Engineer: The target is an ArsR family transcriptional regulator: MTSNIKKDFIERVLSSPGRYRVLKYLLINGGGNINKISRELDLSYSLVKKYLEEMISVGIVEEIRLGRTRYFTPVWTDPRLRILKELIDSEREE

The starting binder is a nanobody, numbered sequentially along its chain: QVQLQESGGGLVQAGGSLRVSCAASGRTSGISMEAWFRQAPGKEREFLAAMNWFGGTHYGDSVRGRFTISRDYAKNSVDLQLDGLRPEDTAVYYCAAYPSRSGYRTTTAEAYWGQGTQVTVSS

Co-folded model of the target and the binder:
């Protein structure tokens, strides 16, 4: 089963400030764990976990379980994420 | 279908440095992330650092900025620079390659693994 073709993922993420902030964090930092994302964005652990699970289900984030360490990273092969990353980077340069 | 070969291990004095390298061969398309782990006798395999194909990096907390992951394009390898080595860093260092599986959760059991390279740090 695959969830990487889920419809309206861009609309869902971009229309939600919280979801966008989590995705932006991952794109800028290359990934992260829930505790660090929660602290740096001032979002609850449960909310960050919920957002990451949603992004996994639509195929734009994957979880890599490295022993006891849970890391979440963008699916970098998704061209939409590469485009979004470049837009984010261009805004930070201005 | 992906073969990984670690190199660069050896014996080093405490406070010293080593660079370990991981070369991948075979069908490398579809690898989303390459990572370094280590395992000391009687301990669980411990995550150290990872790098995705676009250069994003992640580090385990236990190494506290002493280790640096990088890509060597000339050797087609993902390297781990080990600085400030301590006797506690003595372990077999393993390279792993993670297939990209959009919408899935990829565990260590699903990765491709190298044979490991021994790093021994003397006091």
């Amino acid at each position: 089963m695959t969830s990487n073709i889920k419809k309206d993922f861009i609309e869902r993420v971009l229309s939600s400030p919280g979801r966008y902030r989590v995705l932006k964090y991952l794109l800028i930092n290359g990934g992260g764990n829930i505790n660090k994302i929660s602290r740096e964005l001032d979002l609850s652990y449960s909310l960050v976990k919920k957002y990451l699970e949603e992004m996994i289900s639509v195929g734009i984030v994957e979880e890599i379980r490295l022993g006891r360490t849970r890391y979440f990273t963008p699916v970098w092969t998704d061209p939409r994420l590469r485009i979004l990353k470049e837009l984010i980077d261009s805004e930070r340069e201005e | 279908q992906v073969q990984l070969q670690e190199s660069g291990g050896g014996l080093v004095q405490a406070g010293g440095s080593l660079r370990v390298s991981c070369a991948a061969s075979g069908r490398t398309s579809g690898i989303s992330m390459e990572a370094w782990f280590r395992q000391a006798p009687g301990k669980e395999r411990e995550f150290l650092a990872a790098m995705n194909w676009f250069g994003g990096t992640h580090y385990g907390d236990s190494v506290r900025g002493r280790f640096t992951i990088s890509r060597d394009y000339a050797k087609n390898s993902v390297d781990l620079q080990l600085d400030g080595l301590r006797p506690e860093d003595t372990a077999v260092y393993y390279c792993a390659a993670y297939p990209s599986r959009s919408g899935y959760r990829t565990t260590t059991a699903e990765a491709y693994w190298g044979q490991g390279t021994q790093v021994t740090v003397s006091s």

Analyst: All structures and outcomes here are computed predictions, with no experimental confirmation.

Engineer: The binder's Y104, in CDR3, only grazes target I56, E62 and E63. Which direction does binding move with Y104R?

Analyst: Nowhere; predicted binding stays about flat, so the starting design remains the running best. The arginine finds no steady partner, which suggests that this side chain contributes little.

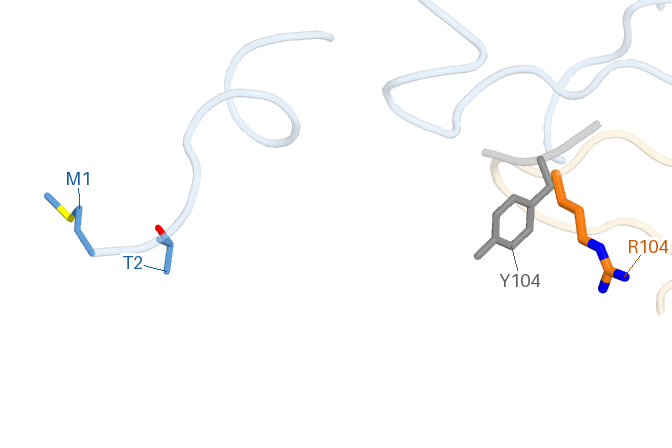
Y104R near target M1 and T2, with the old side chain gray, the new one orange and target residues blue. Only one of the repeated predictions is pictured each time, with dashes for its possible hydrogen bonds; the text counts only contacts that most of the models share.

Engineer: In CDR1, the binder's M33 rests against target I64. Tell me if M33F compromises binding.

Analyst: Yes, predicted binding is compromised. The mutant cannot be placed confidently on the target, perhaps because a rigid aromatic ring is too bulky here.

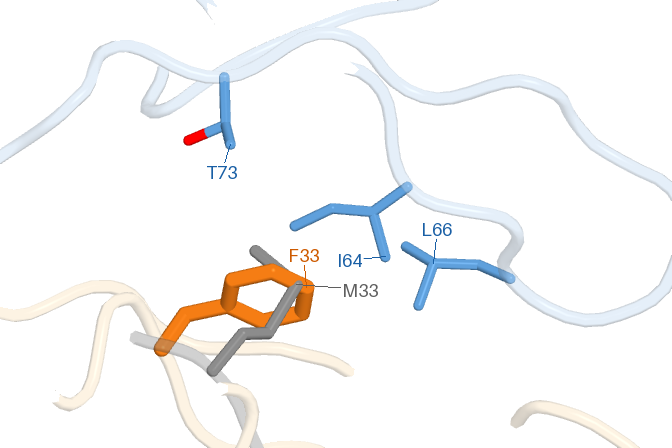
M33F with target I64, L66 and T73.

Engineer: Take the same M33, against target I64, and the loosely engaged Y104. Explain what M33L with Y104R does to binding.

Analyst: The pair enhances predicted binding and becomes the running best. Binder L33 nestles against target I64, L66 and Y71, and binder N52 gains a hydrogen bond to that tyrosine. R104 still has no steady contact and changes little alone, so leucine probably deserves the credit, its branched shape suiting this hydrophobic patch.

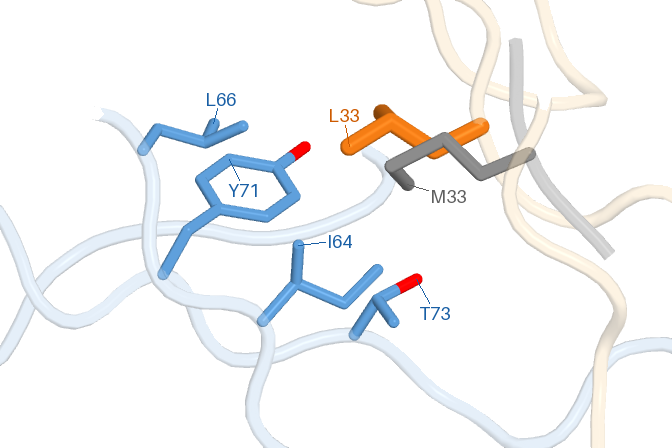
M33L with target I64, L66, Y71 and T73.

Engineer: Binder S32 now skims target E62, I64 and W76, while T106 in CDR3 has no stable partner. What happens if we go with S32L and T106Y?

Analyst: Predicted binding improves, and both carry forward. L32 packs against target E62, V75 and W76, while Y106 makes no steady contact in this pose. Binder R101 settles against target E62, and binder N52 loses its bond to target Y71. Covering nonpolar surface with leucine is a plausible reason, but neither mutation is isolated.

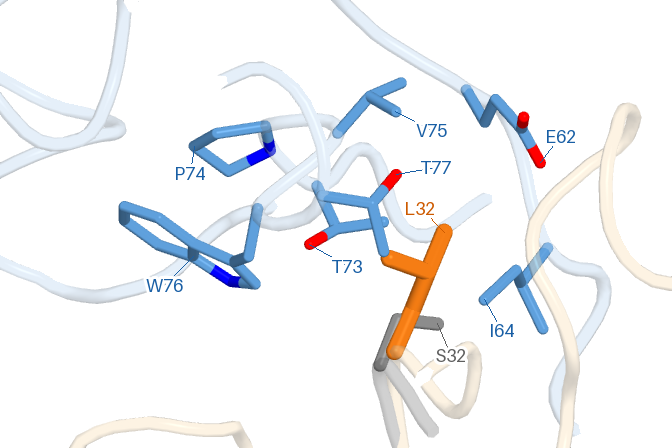
S32L with target residues including E62, V75 and W76.

Engineer: The binder's Y98, in CDR3, lies against target I64 and L66. Which way does Y98I move binding?

Analyst: Sharply downward, in the prediction. Isoleucine reaches only target I64, and the pose shifts: binder L32 leaves target E62, V75 and W76 for I64. New contacts from binder F47 and N52 do not compensate. The broad tyrosine side chain may help set the docking position.

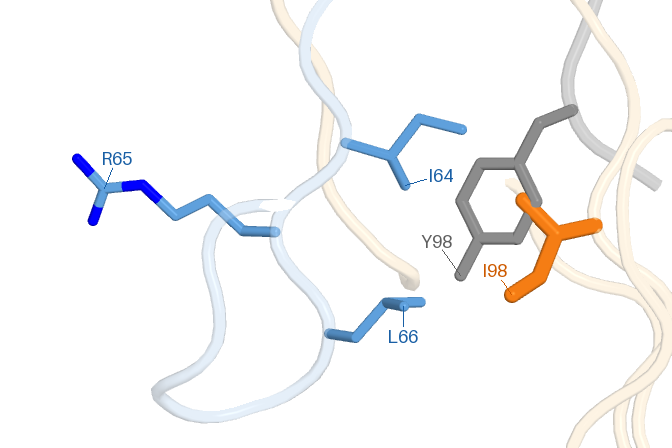
Y98I with target I64, R65 and L66.

Engineer: In the running best, L32 sits on target E62, V75 and W76. Tell me if L32R compromises binding.

Analyst: Yes, predicted binding is severely compromised, and no reliable pose emerges. Although target E62 offers an opposite charge, the valine and tryptophan beside it probably favor a nonpolar partner.

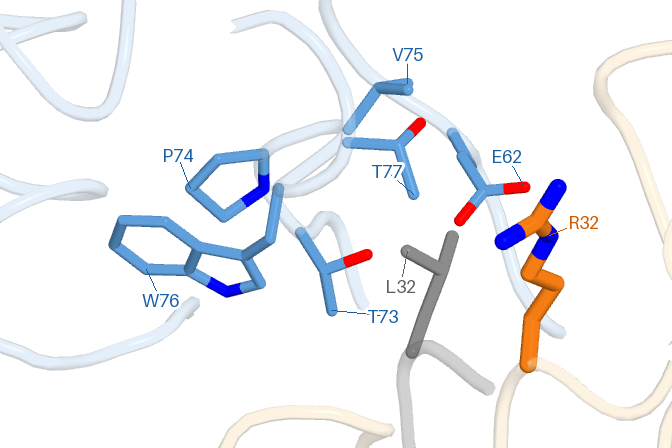
L32R with target residues including E62, V75 and W76.

Engineer: Binder Y98 contacts target I64 and L66, and binder R104 just brushes target E62. Explain what Y98F with R104N does.

Analyst: It impairs predicted binding. F98 keeps the same partners, and N104 lightly touches target G59 and E62, so the contacts do not explain the drop. The missing hydroxyl, the missing charge or both could matter.

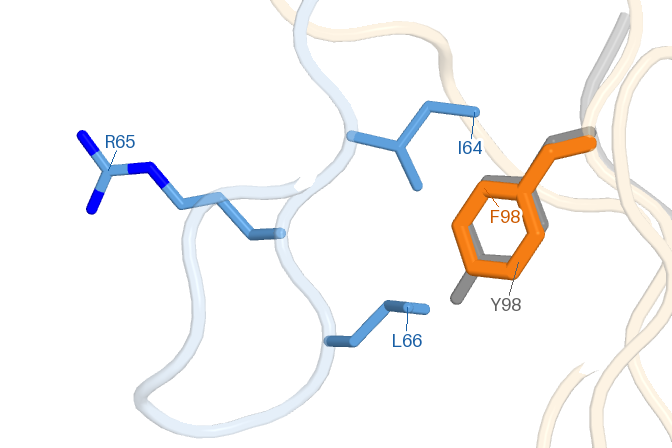
Y98F with target I64, R65 and L66.

Engineer: F54, in CDR2, leans on target W76 and K85, and binder Y98 on target I64 and L66. What happens with F54N and Y98K?

Analyst: Predicted binding gets much weaker, with no trustworthy pose to inspect. Placing lysine's charge against hydrophobic residues may be costly, but two aromatic rings disappear together, so the blame cannot be assigned.

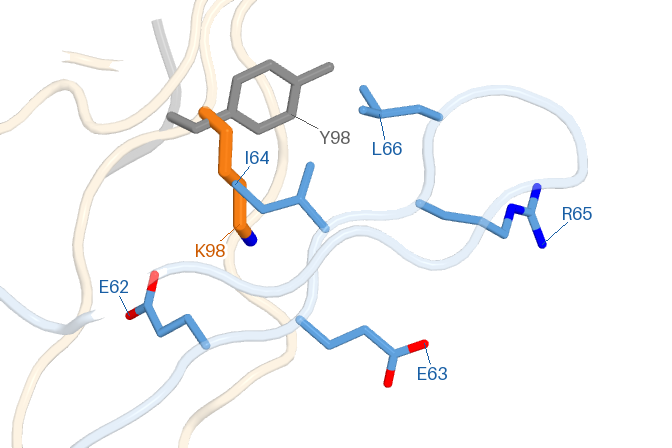
Y98K with target residues E62 through L66.

Engineer: Binder N52 touches target G30, while binder R101 lies against target E62 and bonds to it through the backbone. Where does binding go with N52H and R101H?

Analyst: Far downward, as modelled, and the binder's placement becomes uncertain. A histidine ring might crowd target G30, or losing arginine might reduce attraction to target E62; this mutant cannot separate the two.

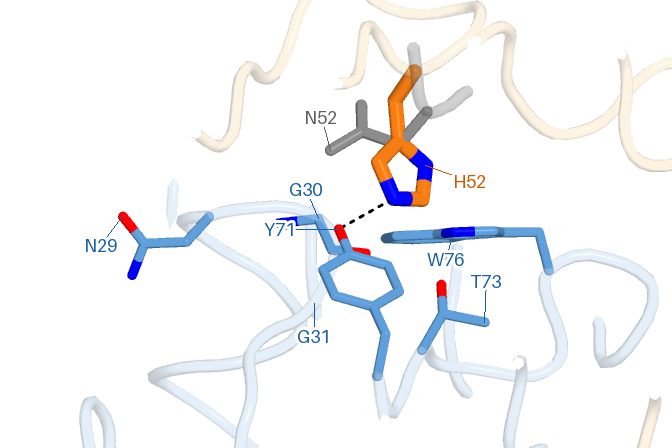
N52H with target residues including N29, G30 and Y71.

Engineer: Return to binder F54, against target W76 and K85. Tell me if F54V compromises binding.

Analyst: It doesn't; it strengthens predicted binding and gives the new running best. V54 rests on target N29. Binder N52 hydrogen-bonds to target Y71, binder D61 forms a salt bridge with target R68, and the binder's G103 backbone bonds to target E62. Binder H58 and R101 lose their packing on target Y71 and E62, respectively. The smaller side chain may let the loops settle more favorably.

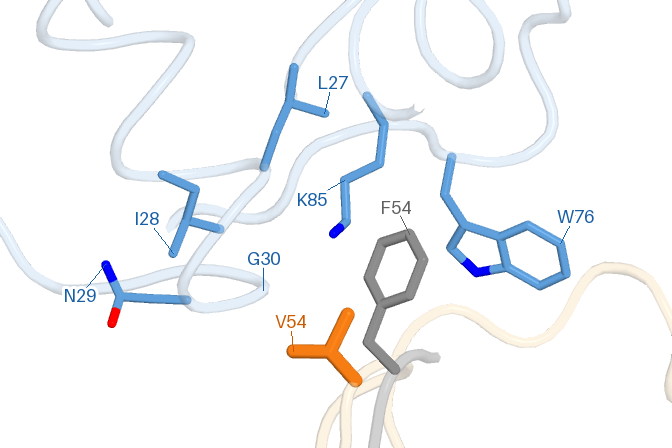
F54V with target residues including N29, W76 and K85.

Engineer: Binder S102 and G103 both make backbone hydrogen bonds to target E62. Explain what S102R with G103R does to binding.

Analyst: It impairs modelled binding. R103 keeps its bond, but R102 only skims target E62 and T77. Binder R104 gains contacts with target I56 and S57, while binder L32 and R101 lose interactions with target E62 and the binder's D61 salt bridge goes. Long side chains may distort this turn enough to outweigh any charge attraction.

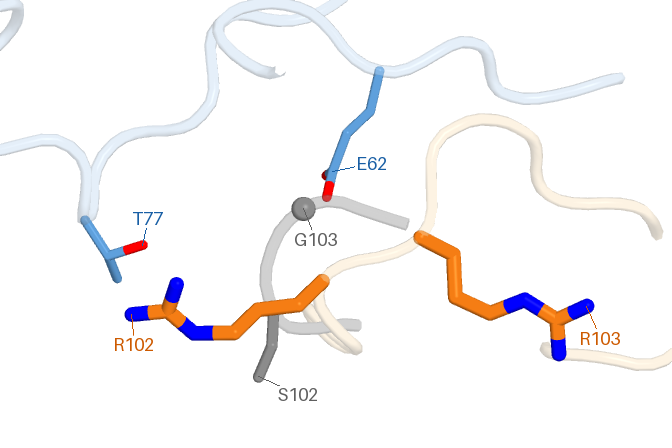
S102R and G103R with target E62 and T77, the old binder laid onto the new pose.

Engineer: Binder Y98 now packs only against target I64, and binder T108 has no steady partner. What happens if we go with Y98I and T108I?

Analyst: Binding is predicted to get much weaker. I98 retains target I64 and I108 reaches target L66, but binder L32 loses target E62 and binder D61 loses target R68. Given its earlier result alone, Y98I is the likelier cause, and added packing nearby does not appear to replace the tyrosine.

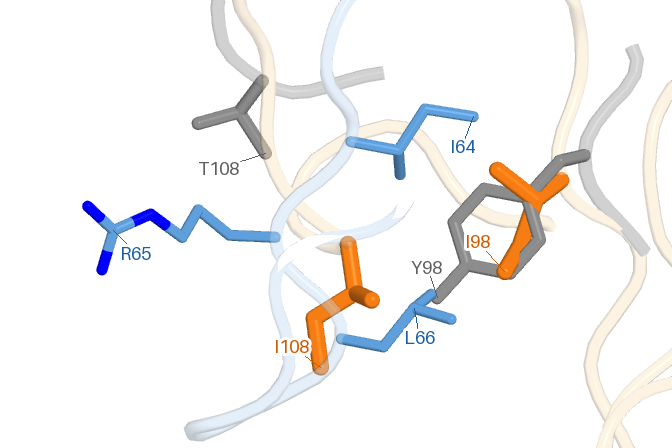
Y98I and T108I with target I64, R65 and L66, the old binder laid onto the new pose.

Engineer: E34, in CDR1, has no lasting target contact, while binder Y98 sits on target I64. Which direction does binding move with E34M and Y98I?

Analyst: Downward, by prediction. M34 remains unengaged and I98 still meets target I64, but binder L33 loses that residue. Binder F37 and H58 pick up target L66 and Y71, respectively. The drop is milder than in the other Y98I mutants, so E34M may cushion it indirectly.

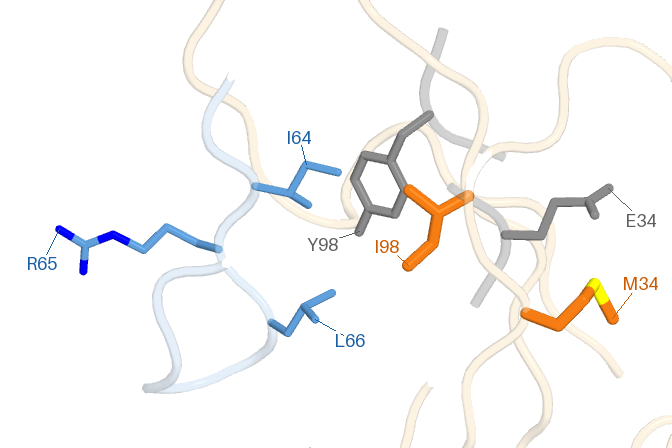
Y98I and E34M with target I64, R65 and L66.

Engineer: T107, in CDR3, hardly reaches target E63. Tell me if T107G compromises binding.

Analyst: No, predicted binding is essentially intact, and the running best stays as it is. Glycine makes no steady contact, and binder G103 loses its bond to target E62. Neither that bond nor the threonine side chain seems essential.

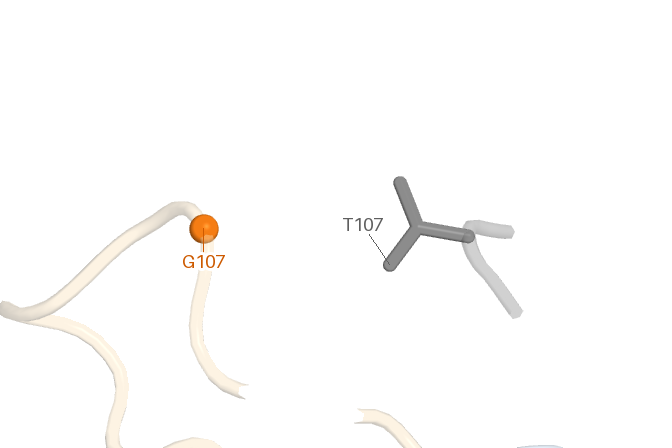
T107G, with the old binder laid onto the new pose and no target residue close enough to draw.

Engineer: G56, in CDR2, grazes target N29, as binder T107 does target E63. Explain what G56N with T107G does.

Analyst: It impairs computed binding. N56 packs against target N29 and hydrogen-bonds to it, and G107 brushes target R65. However, binder N52 loses target G30, and binder L32 loses target E62 and T73. Since T107G alone is about neutral, G56N is the likely cause, perhaps gaining its bonds at the expense of the wider fit.

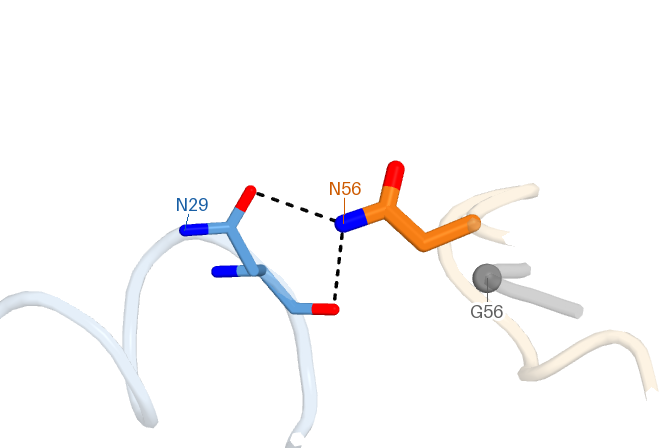
G56N with target N29.

Engineer: Binder G103 bonds through its backbone to target E62, and binder T108 lacks a stable contact. What happens with G103R and T108I?

Analyst: Predicted binding gets weaker. R103 merely brushes target E62, and I108 skims target R65 and G67. Binder L32 and S100 also lose their hold on target E62. The turn may need glycine's flexibility, though neither mutation is tested alone.

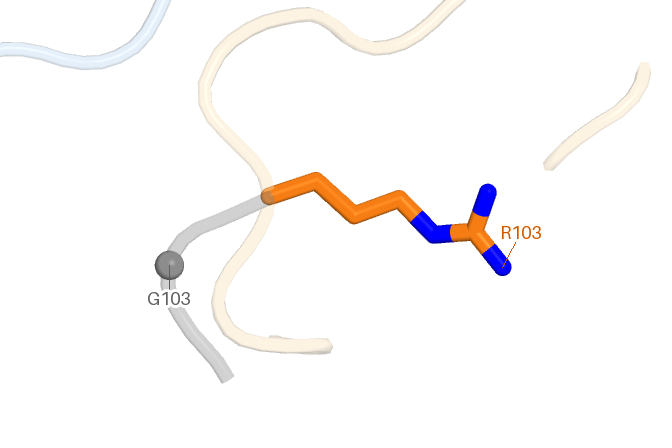
G103R, with the old binder laid onto the new pose and no target residue within drawing range.

Engineer: E110, in CDR3, has no steady contact with the target. Which way does binding move with E110D?

Analyst: Steeply downward, in the prediction. D110 has no steady partner either, so direct contacts do not explain it. Elsewhere, binder L32 loses target E62 and T73, the binder's D61 salt bridge breaks, and binder H58 engages target N33. The longer glutamate may support the loop's shape from within the nanobody.

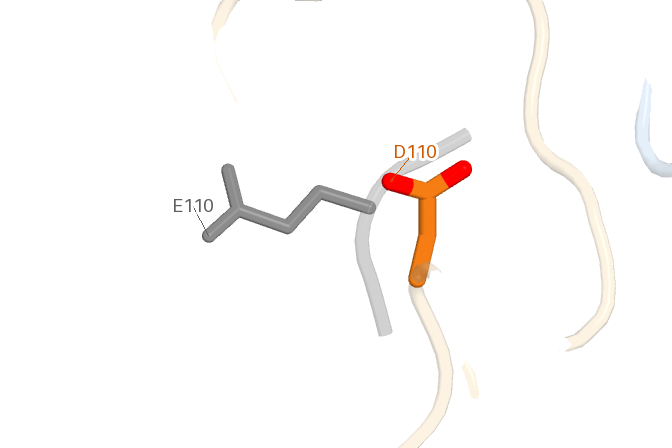
E110D, with no target residue close enough to draw.

Engineer: Binder G56 lightly touches target N29, and the binder's G103 backbone bonds to target E62. Tell me if G56N with G103R compromises binding.

Analyst: Yes, binding is expected to suffer. N56 again bonds to target N29, but R103 only grazes target E62. Binder L32 loses target E62 and T73, and binder L33 loses target I64. Either glycine may allow a backbone shape that a larger residue disfavors.

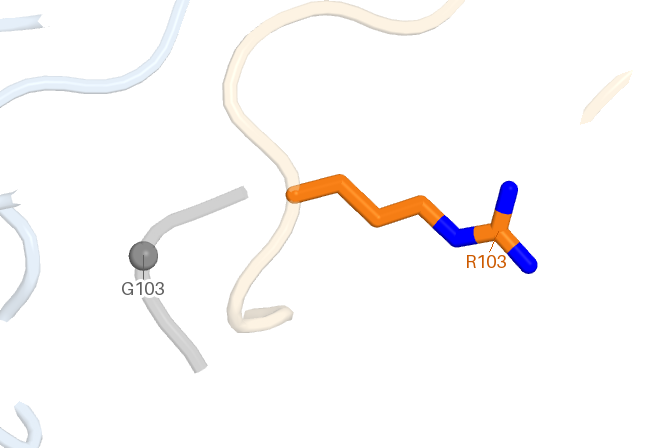
G103R, with the old binder overlaid on the new pose and no target residue near enough to show.

Engineer: Binder L32 covers target E62, T73, V75 and W76, and binder Y106 now lies against target E53, I56 and E63. Explain what L32Q with Y106L does.

Analyst: It impairs predicted binding. Q32 trades that packing for a hydrogen bond to target T73. L106 touches target I64 and pairs its backbone with those of target E63 and R65, while the binder's D61 salt bridge is lost. The new bonds probably fail to repay the lost packing, though either mutation could be responsible.

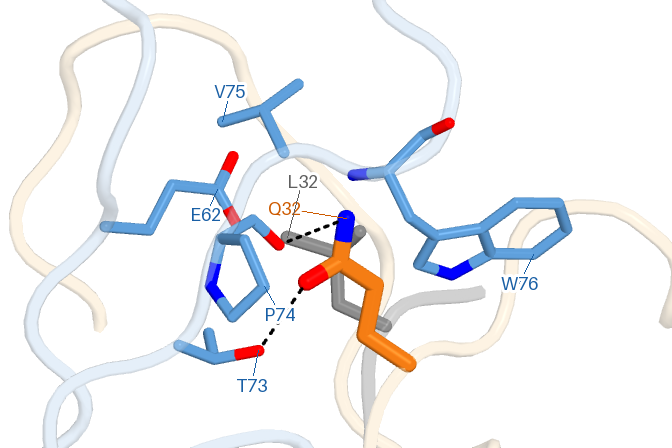
L32Q with target E62, T73, P74, V75 and W76.

Engineer: Which design comes out best overall?

Analyst: The one carrying S32L, M33L, F54V, Y104R and T106Y. It is predicted to bind far better than the start, with moderate confidence in its interface: QVQLQESGGGLVQAGGSLRVSCAASGRTSGILLEAWFRQAPGKEREFLAAMNWVGGTHYGDSVRGRFTISRDYAKNSVDLQLDGLRPEDTAVYYCAAYPSRSGRRYTTAEAYWGQGTQVTVSS

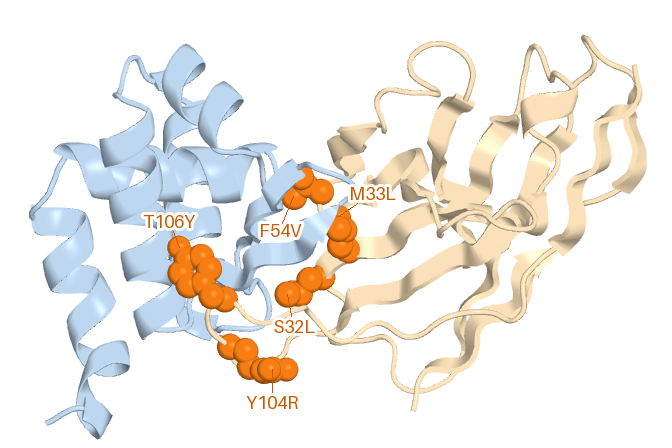
The whole final complex, target pale blue and binder pale orange, with side chains that differ from the start as orange spheres.

Engineer: What does this target want from a binder?

Analyst: The predictions favor hydrophobic cover over its strands and the adjoining loop. That means leucine at binder position 33 for target I64, L66 and Y71, leucine at 32 for target T73, V75 and W76, and tyrosine at 98 against target I64. In CDR2, they prefer valine to phenylalanine at 54, with binder W53 on target W76 and K85 and binder N52 bonding to target N29 and Y71.

Around that core, they favor a CDR3 turn, S100 through G103, that hydrogen-bonds to target E62 mostly through its backbone, with binder Y106 against target E53, I56 and E63. The framework adds F47 on target L66 and D61 paired with target R68.

They disfavor phenylalanine at binder position 33, arginine at 32, replacing Y98 and shortening E110. Mutants that replace binder G56 or G103 also fare worse, though always as paired mutations. New hydrogen bonds or opposite charges are not enough in these predictions when the surrounding fit is lost.